# A helical minibinder against a Streptomyces AraC family regulator

A tryptophan in a loop near the N-terminus is the most distinctive residue of this site on an AraC family transcriptional regulator from Streptomyces. Nearby helices present a stretch of aliphatic side chains, bordered by histidines and charged residues.

Target sequence: MSTARALPWSVRDCAGHLGVSVSHLNEAVKAAMGRTPGELLRQARVHEAKRLLACTDLTVRQVADRVGFGDPAYFCRFFRRETGATPGDFRRGGGDIHHDHRIASIAPPGPAT

Starting binder, 86 residues: MFSLLKKLKDSSDLYKLSMFAELAVAVIVHAVKNIKSPEEREKKIDERIDRFVKKAKEEFPDISDEDIEEVAKEVKKTVKDLLKKQ

Co-folded model of the target and the binder:
Amino acid sequence: MSTARALPWSVRDCAGHLGVSVSHLNEAVKAAMGRTPGELLRQARVHEAKRLLACTDLTVRQVADRVGFGDPAYFCRFFRRETGATPGDFRRGGGDIHHDHRIASIAPPGPAT
Amino acid sequence: MFSLLKKLKDSSDLYKLSMFAELAVAVIVHAVKNIKSPEEREKKIDERIDRFVKKAKEEFPDISDEDIEEVAKEVKKTVKDLLKKQ
Repeated sequence: MSTARALPWSVRDCAGHLGVSVSHLNEAVKAAMGRTPGELLRQARVHEAKRLLACTDLTVRQVADRVGFGDPAYFCRFFRRETGATPGDFRRGGGDIHHDHRIASIAPPGPAT
Repeated sequence: MFSLLKKLKDSSDLYKLSMFAELAVAVIVHAVKNIKSPEEREKKIDERIDRFVKKAKEEFPDISDEDIEEVAKEVKKTVKDLLKKQ
């Protein structure tokens, strides 16, 4: 069961642990890496979700809850945006992104989009 | 193997530590990039690494000291590599 306090992946929490303001953390991460703390936190959530999908039998709903999403549908959309695959597809692929060759009768020309 | 998977299932703190370490790299580089003396810069890096280790031990009590120290070594190495690119 999710708790409102238990979003363990907040930029504010990280800034507090590092002894800096959120504004300072934003500036430091952008200056050093060209990225935001939010981007790094998203990567951490995706990485943990991938681990849970590959290494446990938790349902997609349970994985979403464990990585701080209250809505499994939003988690699935987020996961696909970040990885290119749904959580279910990722689990079936053994933790890697692979072609789904179930139907391959139509060979499109190179990428159209 | 099964015991390792069970441990990983119960210990999401390793991912938080890894993300915390990446943020620490950024903060340390930013804090020391304006220090002109290489000797003073190295000293400040070590002070910040010590702070990171202390905080990590406080926030991640289930992670071994060995793992925290290994992460801290990677943080220091990454900081120094980033400073060399400047």

Structures and outcomes alike are computed, so every statement about binding is a prediction rather than a measurement. Each trial makes several substitutions in the running best, initially the starting binder, which meets the target mainly through its second helix.

## The face of the second helix

The first trial combines S12->I, M19->H and K33->R. Binder M19 rests against target W9, L41 and A44, while S12 grazes target E48 and R51, and K33 grazes A31. Introduced into this binder, the substitutions are predicted to impair binding severely, and they are dropped. No reliable pose emerges. A polar imidazole may suit the hydrophobic surroundings of position 19 poorly, though its effect is not isolated.

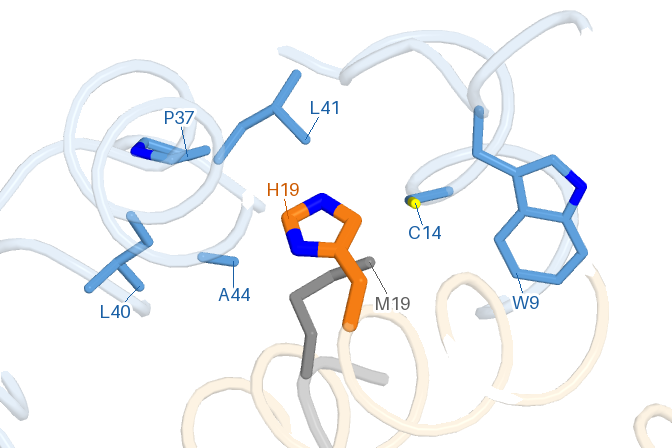
M19->H near target W9, L41 and A44, with the old side chain gray, the new one orange and target residues blue. Throughout, dashed lines are the polar contacts of just the one model drawn; the description keeps to bonds found in a majority of the models.

Next come F20->L and L23->V. Binder F20 lies against target H17 and L18, and L23 against C14, P37 and L40. The variant is modelled as a far worse binder than the running best, with no dependable placement on the target. Both side chains shrink, and the shorter, β-branched valine may fail to reach the nonpolar surface that L23 covers.

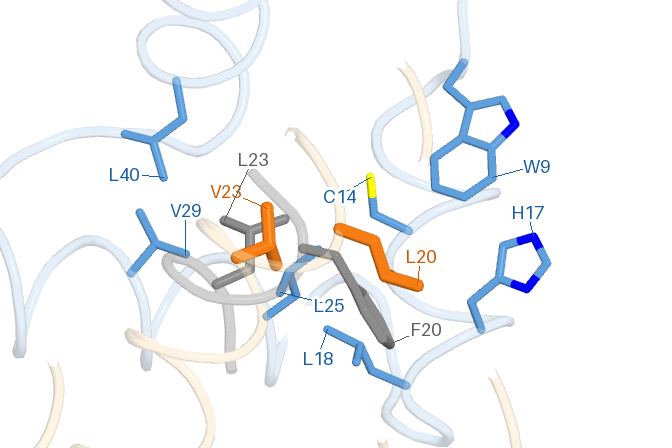
L23->V and F20->L near target C14, H17, L18 and L40.

A26->F and V27->I enlarge binder residues that touch target V29 and V20, respectively. Carrying them, the computed complex appears far less stable than the running best, and its geometry is uncertain. A phenyl ring may need more room than position 26 offers.

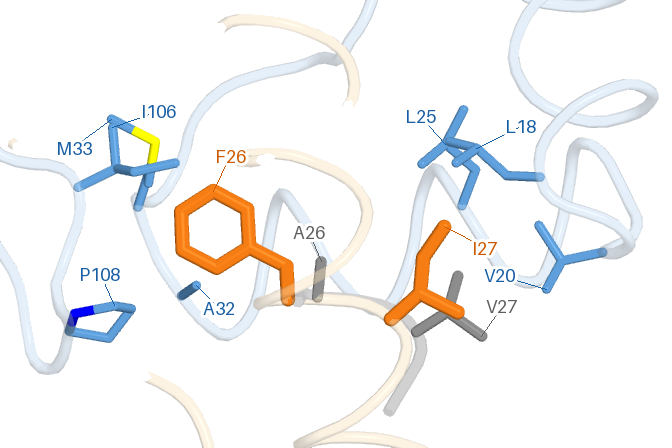
A26->F and V27->I near target V20, L25, A32 and M33.

The following trial makes L8->I, K9->Q and V27->A. Binder L8 has no steady target contact, K9 brushes target R51, and V27 meets V20. By prediction, this variant should bind less tightly than the running best. Position 8 stays clear, Q9 brushes target H47, and A27 forms a backbone hydrogen bond to target H24 but gives up V20. The lost nonpolar contact plausibly outweighs the bond.

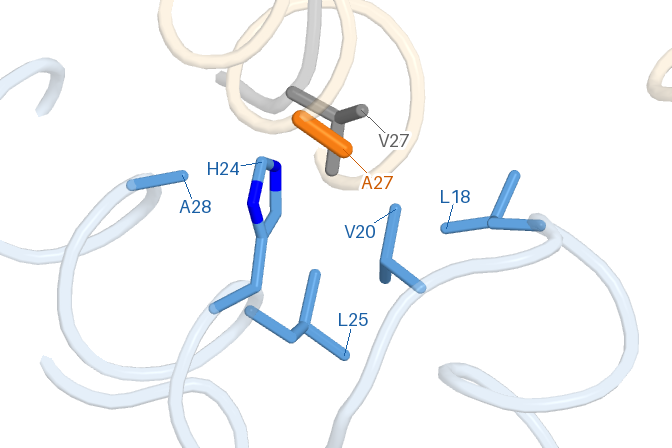
V27->A near target V20, H24 and L25.

## The ends of the contact surface

S12->A, Y15->N and K55->R are tried together. Binder S12 grazes target E48 and R51, Y15 leans on H47 and E48, and K55, in the third helix, lies against H17. Should these be made, recognition is expected to continue about unaltered, so the starting binder stays. A12 adds faint contacts with target A6 and L7, N15 only skims L7 and E48, and R55 keeps H17 while hydrogen-bonding to its backbone. Either the tyrosine contributes little, or gains offset its loss.

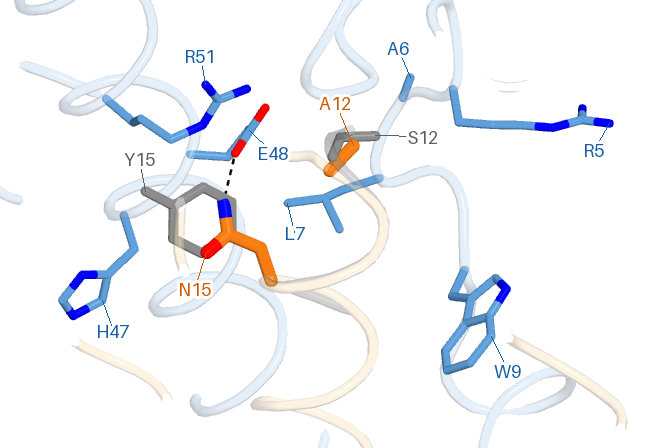
Y15->N and S12->A near target A6, L7, H47, E48 and R51.

K9->L and A26->Y replace the binder lysine that brushes target R51 and the alanine against target V29. The pair is expected to weaken the complex and is set aside. L9 finds no steady partner, while Y26 spreads across target A28, V29, A32 and M33 and the pose shifts. The ring may gain its contacts by displacing the rest of the helix.

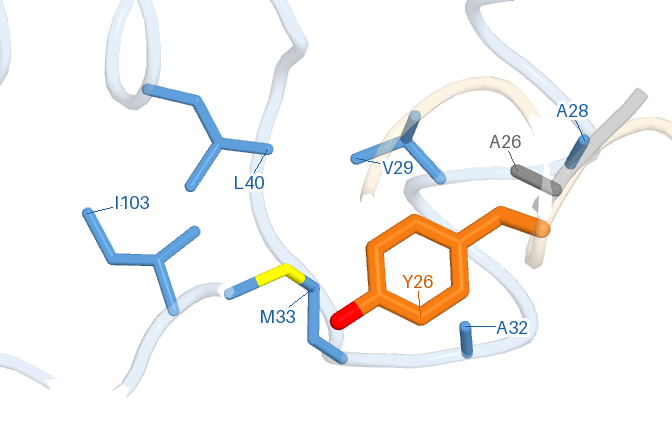
A26->Y near target A28, V29, A32 and M33.

K9->A and Y15->W follow, again starting from K9 just touching target R51 and Y15 against target H47 and E48. In this binder they are predicted to improve binding, and both enter the running best. A9 makes no steady contact, whereas W15 settles against target A44, R45, E48 and V67. The indole is the likelier contributor, since its broad face can cover both nonpolar residues and the aliphatic stems of charged ones.

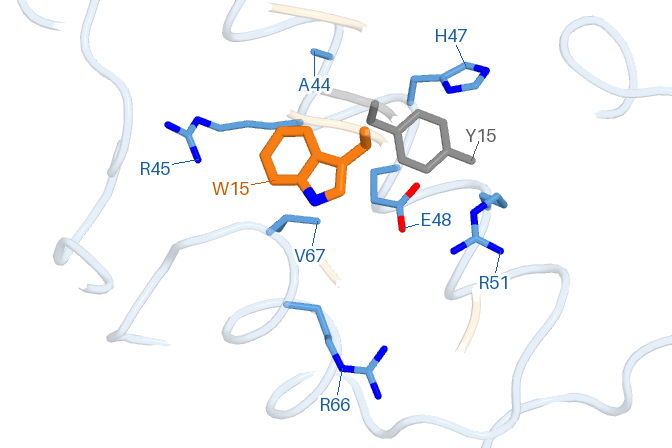
Y15->W near target A44, R45, E48 and V67.

## The central hydrophobic surface

The next trial combines M19->L, A26->G and V27->L. In the running best, M19 contacts target W9, L41 and A44, A26 contacts A28 and V29, and V27 contacts V20. The variant is a better predicted binder, and all three substitutions are carried forward.

The pose shifts. L19 meets target L40, L41 and A44, G26 skims A28, V29, A32 and M33, and L27 reaches L18, V20 and L25. Binder L23 gains target L18 and V29, and binder V29 gains target A32. Meanwhile, binder R48 and R51 lose their hold on target L18, and binder E59 leaves target W9. Glycine usually destabilizes a helix, but here it may let the neighboring leucines seat more closely.

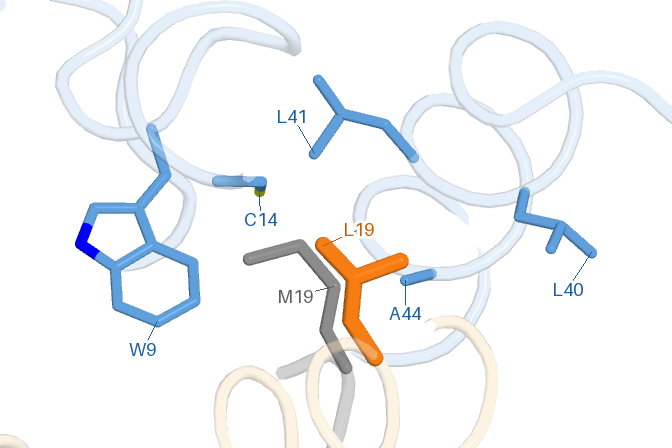
M19->L near target W9, L40, L41 and A44.

W15->Y and F20->Y alter two binder aromatics. W15 covers target A44, R45, E48 and V67 and hydrogen-bonds to the R66 backbone, while F20 touches W9, H17 and L18. With both tyrosines, the modelled complex appears less stable than the running best. Y15 loses target R45 and bonds to the V67 backbone instead, and Y20 loses H17. Reduced coverage at either position could account for the decline.

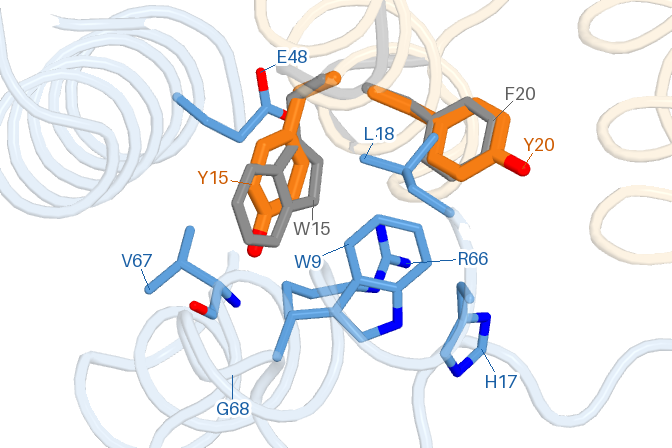
W15->Y and F20->Y near target W9, H17, L18, E48, R66 and V67.

L23->V, L27->K and E59->K come next. Binder L23 touches target C14, L18, L25, V29 and P37, L27 touches L18, V20 and L25, and E59 lies against H17 and hydrogen-bonds to it. The variant should, by computation, bind far less tightly than the running best, and it yields no trustworthy pose. Shortening position 23, placing a charge among nonpolar residues and reversing the charge beside target H17 could each contribute.

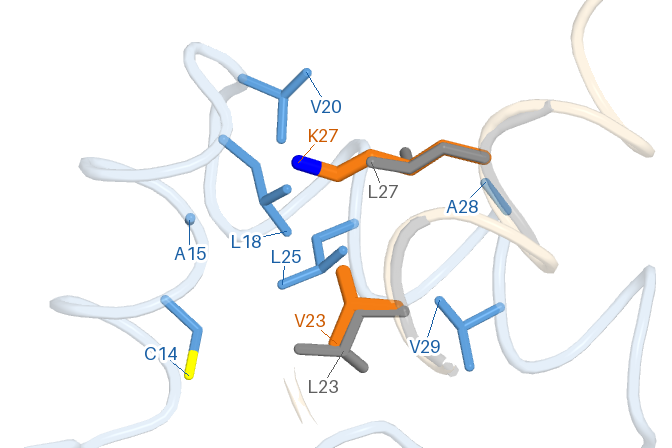
L23->V and L27->K near target C14, L18, V20, L25 and V29, with the variant laid onto the earlier design's pose.

L19->V and F20->N shrink the binder leucine against target L40, L41 and A44 and the phenylalanine against W9, H17 and L18. Should both be made, predicted recognition remains about the same, and the running best stands. In a shifted pose, V19 touches target W9 and L41, N20 keeps only W9, and binder W15 also reaches W9. Regrouping around the target's tryptophan may compensate for the smaller side chains.

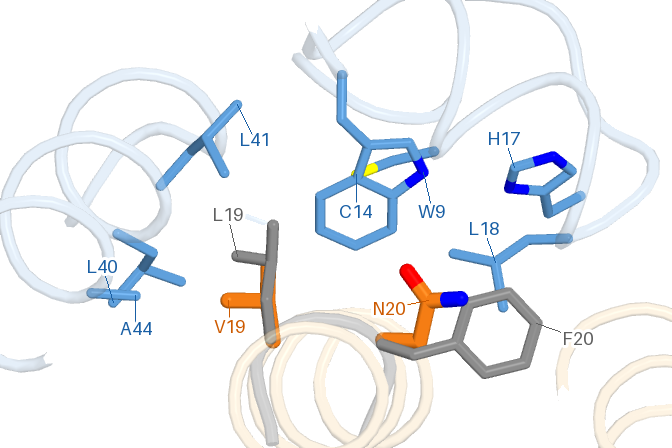
L19->V and F20->N near target W9, H17, L18 and L41.

E22->N and G26->K change two lightly engaged binder residues: E22 grazes target M33 and L40, and G26 skims A28, V29, A32 and M33. The pair is expected to weaken the complex greatly and is dropped. No credible pose results. The light contact at glycine may reflect a gap too narrow for lysine, although the asparagine could also matter.

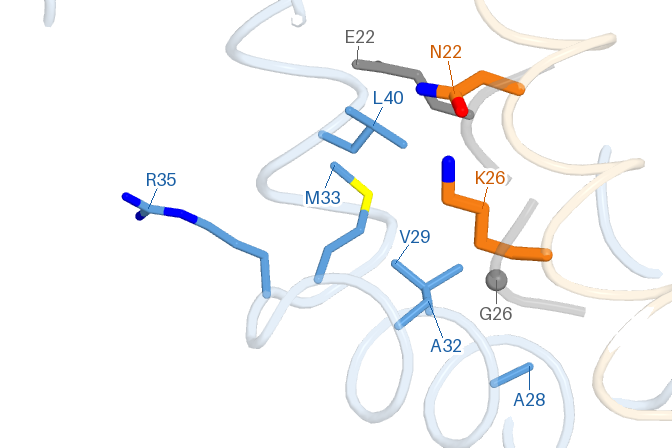
G26->K and E22->N near target A28, V29, A32, M33 and L40.

L19->F and F20->V move the ring one position along the binder. L19 begins against target L40, L41 and A44, and F20 against W9, H17 and L18. Together they have little predicted effect on binding and are not retained. F19 contacts target C14, L40 and L41, while V20 keeps only W9. This region seems to accommodate several distributions of nonpolar bulk.

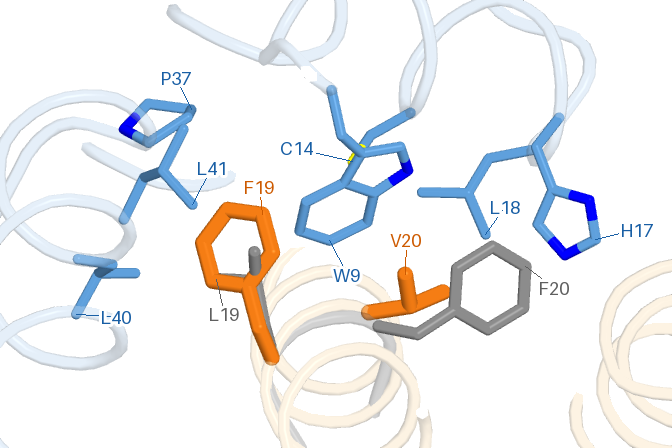
L19->F and F20->V near target W9, C14, L40 and L41.

## The histidines and the adjoining surface

F20->L, A31->E and K55->R are combined. Binder F20 contacts target W9, H17 and L18, A31 has no steady partner, and K55 only brushes H17. The variant is computed to be a better binder and becomes the running best.

L20 keeps those contacts and adds target C14, E31 hydrogen-bonds to H24, and R55 lies against H17. As the pose shifts, binder E22 settles on target M33 and binder R48 regains its bond to the L18 backbone, while L23 loses target L18 and L27 loses L18 and L25. Polar contacts at the margins may complement the leucine's fit, but no substitution can be credited alone. Since position 20 accepts leucine here, L23->V looks the likelier liability in their earlier pairing.

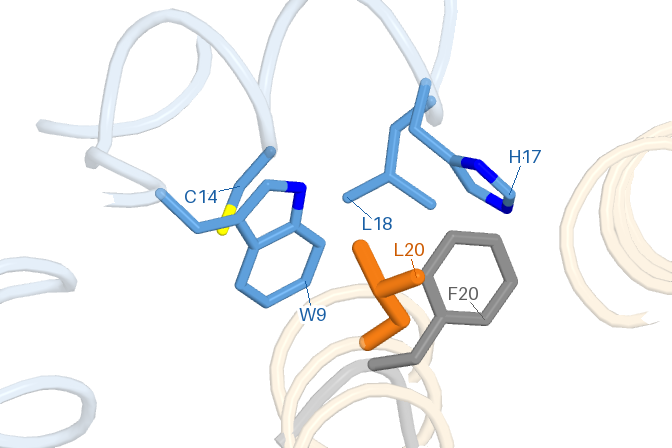
F20->L near target W9, C14, H17 and L18.

The next trial makes H30->L, E31->L and R55->E. Binder H30 rests on target E27 and A28, E31 bonds to H24, and R55 lies against H17. Carrying these changes, the predicted complex appears less stable than the running best. L30 retains only target A28, L31 has no steady contact, and binder E22 loses target M33 and L40. E55 still touches H17 and hydrogen-bonds to it, so the cost more likely comes from putting leucines against the polar edge.

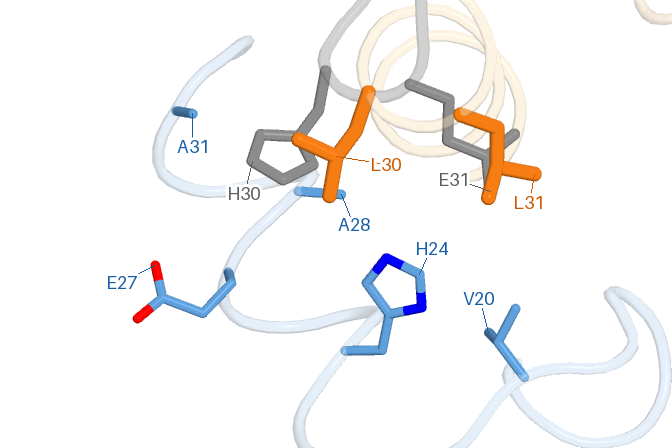
H30->L and E31->L near target H24, E27 and A28.

L20->R and R48->E replace the binder leucine against target W9, C14, H17 and L18 and the arginine bonded to the L18 backbone. In the model, this variant should bind less tightly than the running best. R20 keeps all but target L18, E48 loses contact, and binder R55 leaves H17. Binder L23 and L27 recover target L18, and L27 also L25, evidently without compensating. Glutamate cannot donate arginine's hydrogen bond, and a charge at position 20 may be costly to bury.

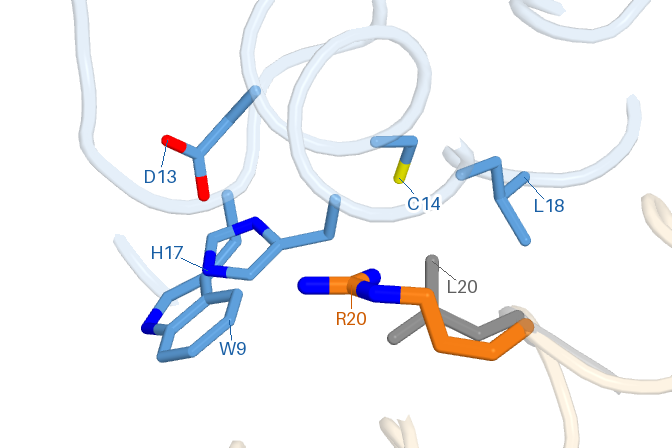
L20->R near target W9, C14, H17 and L18.

K16->L, A24->Y and G26->I follow. Binder K16 lies on target W9, A24 grazes L18, and G26 skims A28, V29, A32 and M33. Should they be made, recognition is predicted to deteriorate sharply, so they are discarded. L16 keeps W9, while Y24 and I26 press more firmly on the same partners. Binder L23 gains target L18 but loses L25, and E22 loses M33 and L40. The added bulk may wedge the helix out of its seat.

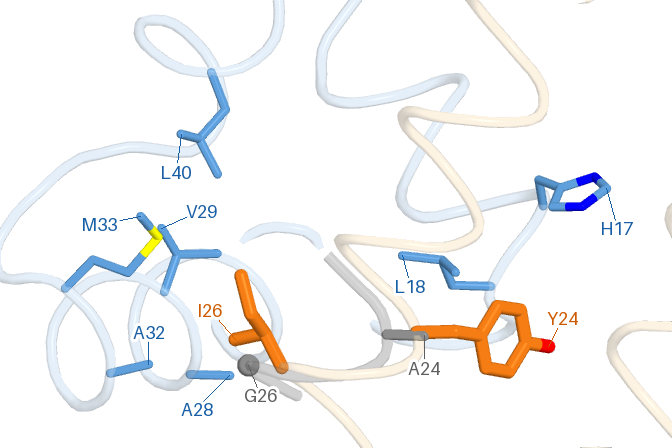
G26->I and A24->Y near target L18, A28, V29, A32 and M33.

L23->P, G26->D and K33->I are then combined. Binder L23 contacts target C14, L25, V29, P37 and L40, G26 skims A28, V29, A32 and M33, and K33 has no steady partner. The set is expected to weaken the complex greatly, and no reliable pose is found. Proline probably disrupts the helix, and aspartate would bring a charge against nonpolar surface.

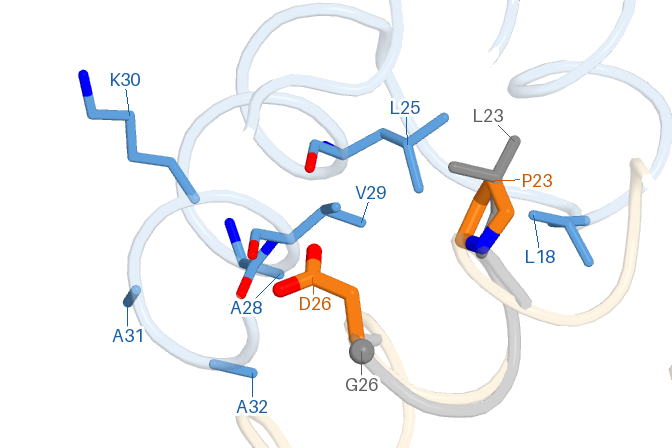
L23->P and G26->D near target L25, A28, V29 and A32, with the variant laid onto the earlier design's pose.

## What the site asks of a binder

The overall best design carries K9->A, Y15->W, M19->L, F20->L, A26->G, V27->L, A31->E and K55->R. It is predicted to bind far better than the start, with a confidently modelled interface.

Final binder: MFSLLKKLADSSDLWKLSLLAELAVGLIVHEVKNIKSPEEREKKIDERIDRFVKRAKEEFPDISDEDIEEVAKEVKKTVKDLLKKQ

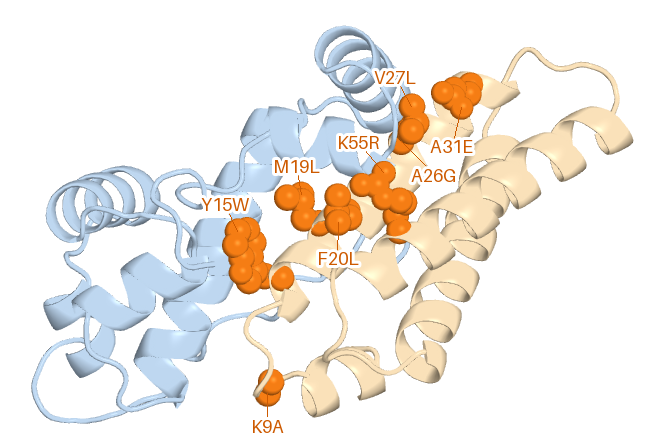
The whole final complex, with the target pale blue, the binder pale orange and side chains that differ from the start as orange spheres.

The predictions favor a helix with a closely fitted nonpolar face. Tryptophan at binder position 15 covers target W9, L41, A44, R45, E48 and V67. Leucine at 23 spans target C14, L25, V29, P37 and L40, and leucine at 27 meets V20. Leucines also suit 19 and 20, around target W9, although these positions tolerate more variety. Position 26 favors minimal bulk, with glycine in the best design.

At the margins, the predictions favor polar partners: binder H30 beside target E27, E31 bonding to H24, R48 bonding to the L18 backbone, and R55 and E59 against H17. Because the substitutions came in groups, these preferences are inferences. The same evidence argues against shortening or kinking position 23, enlarging 26 beyond alanine, placing charges at 20 or 27, and making the polar edge hydrophobic.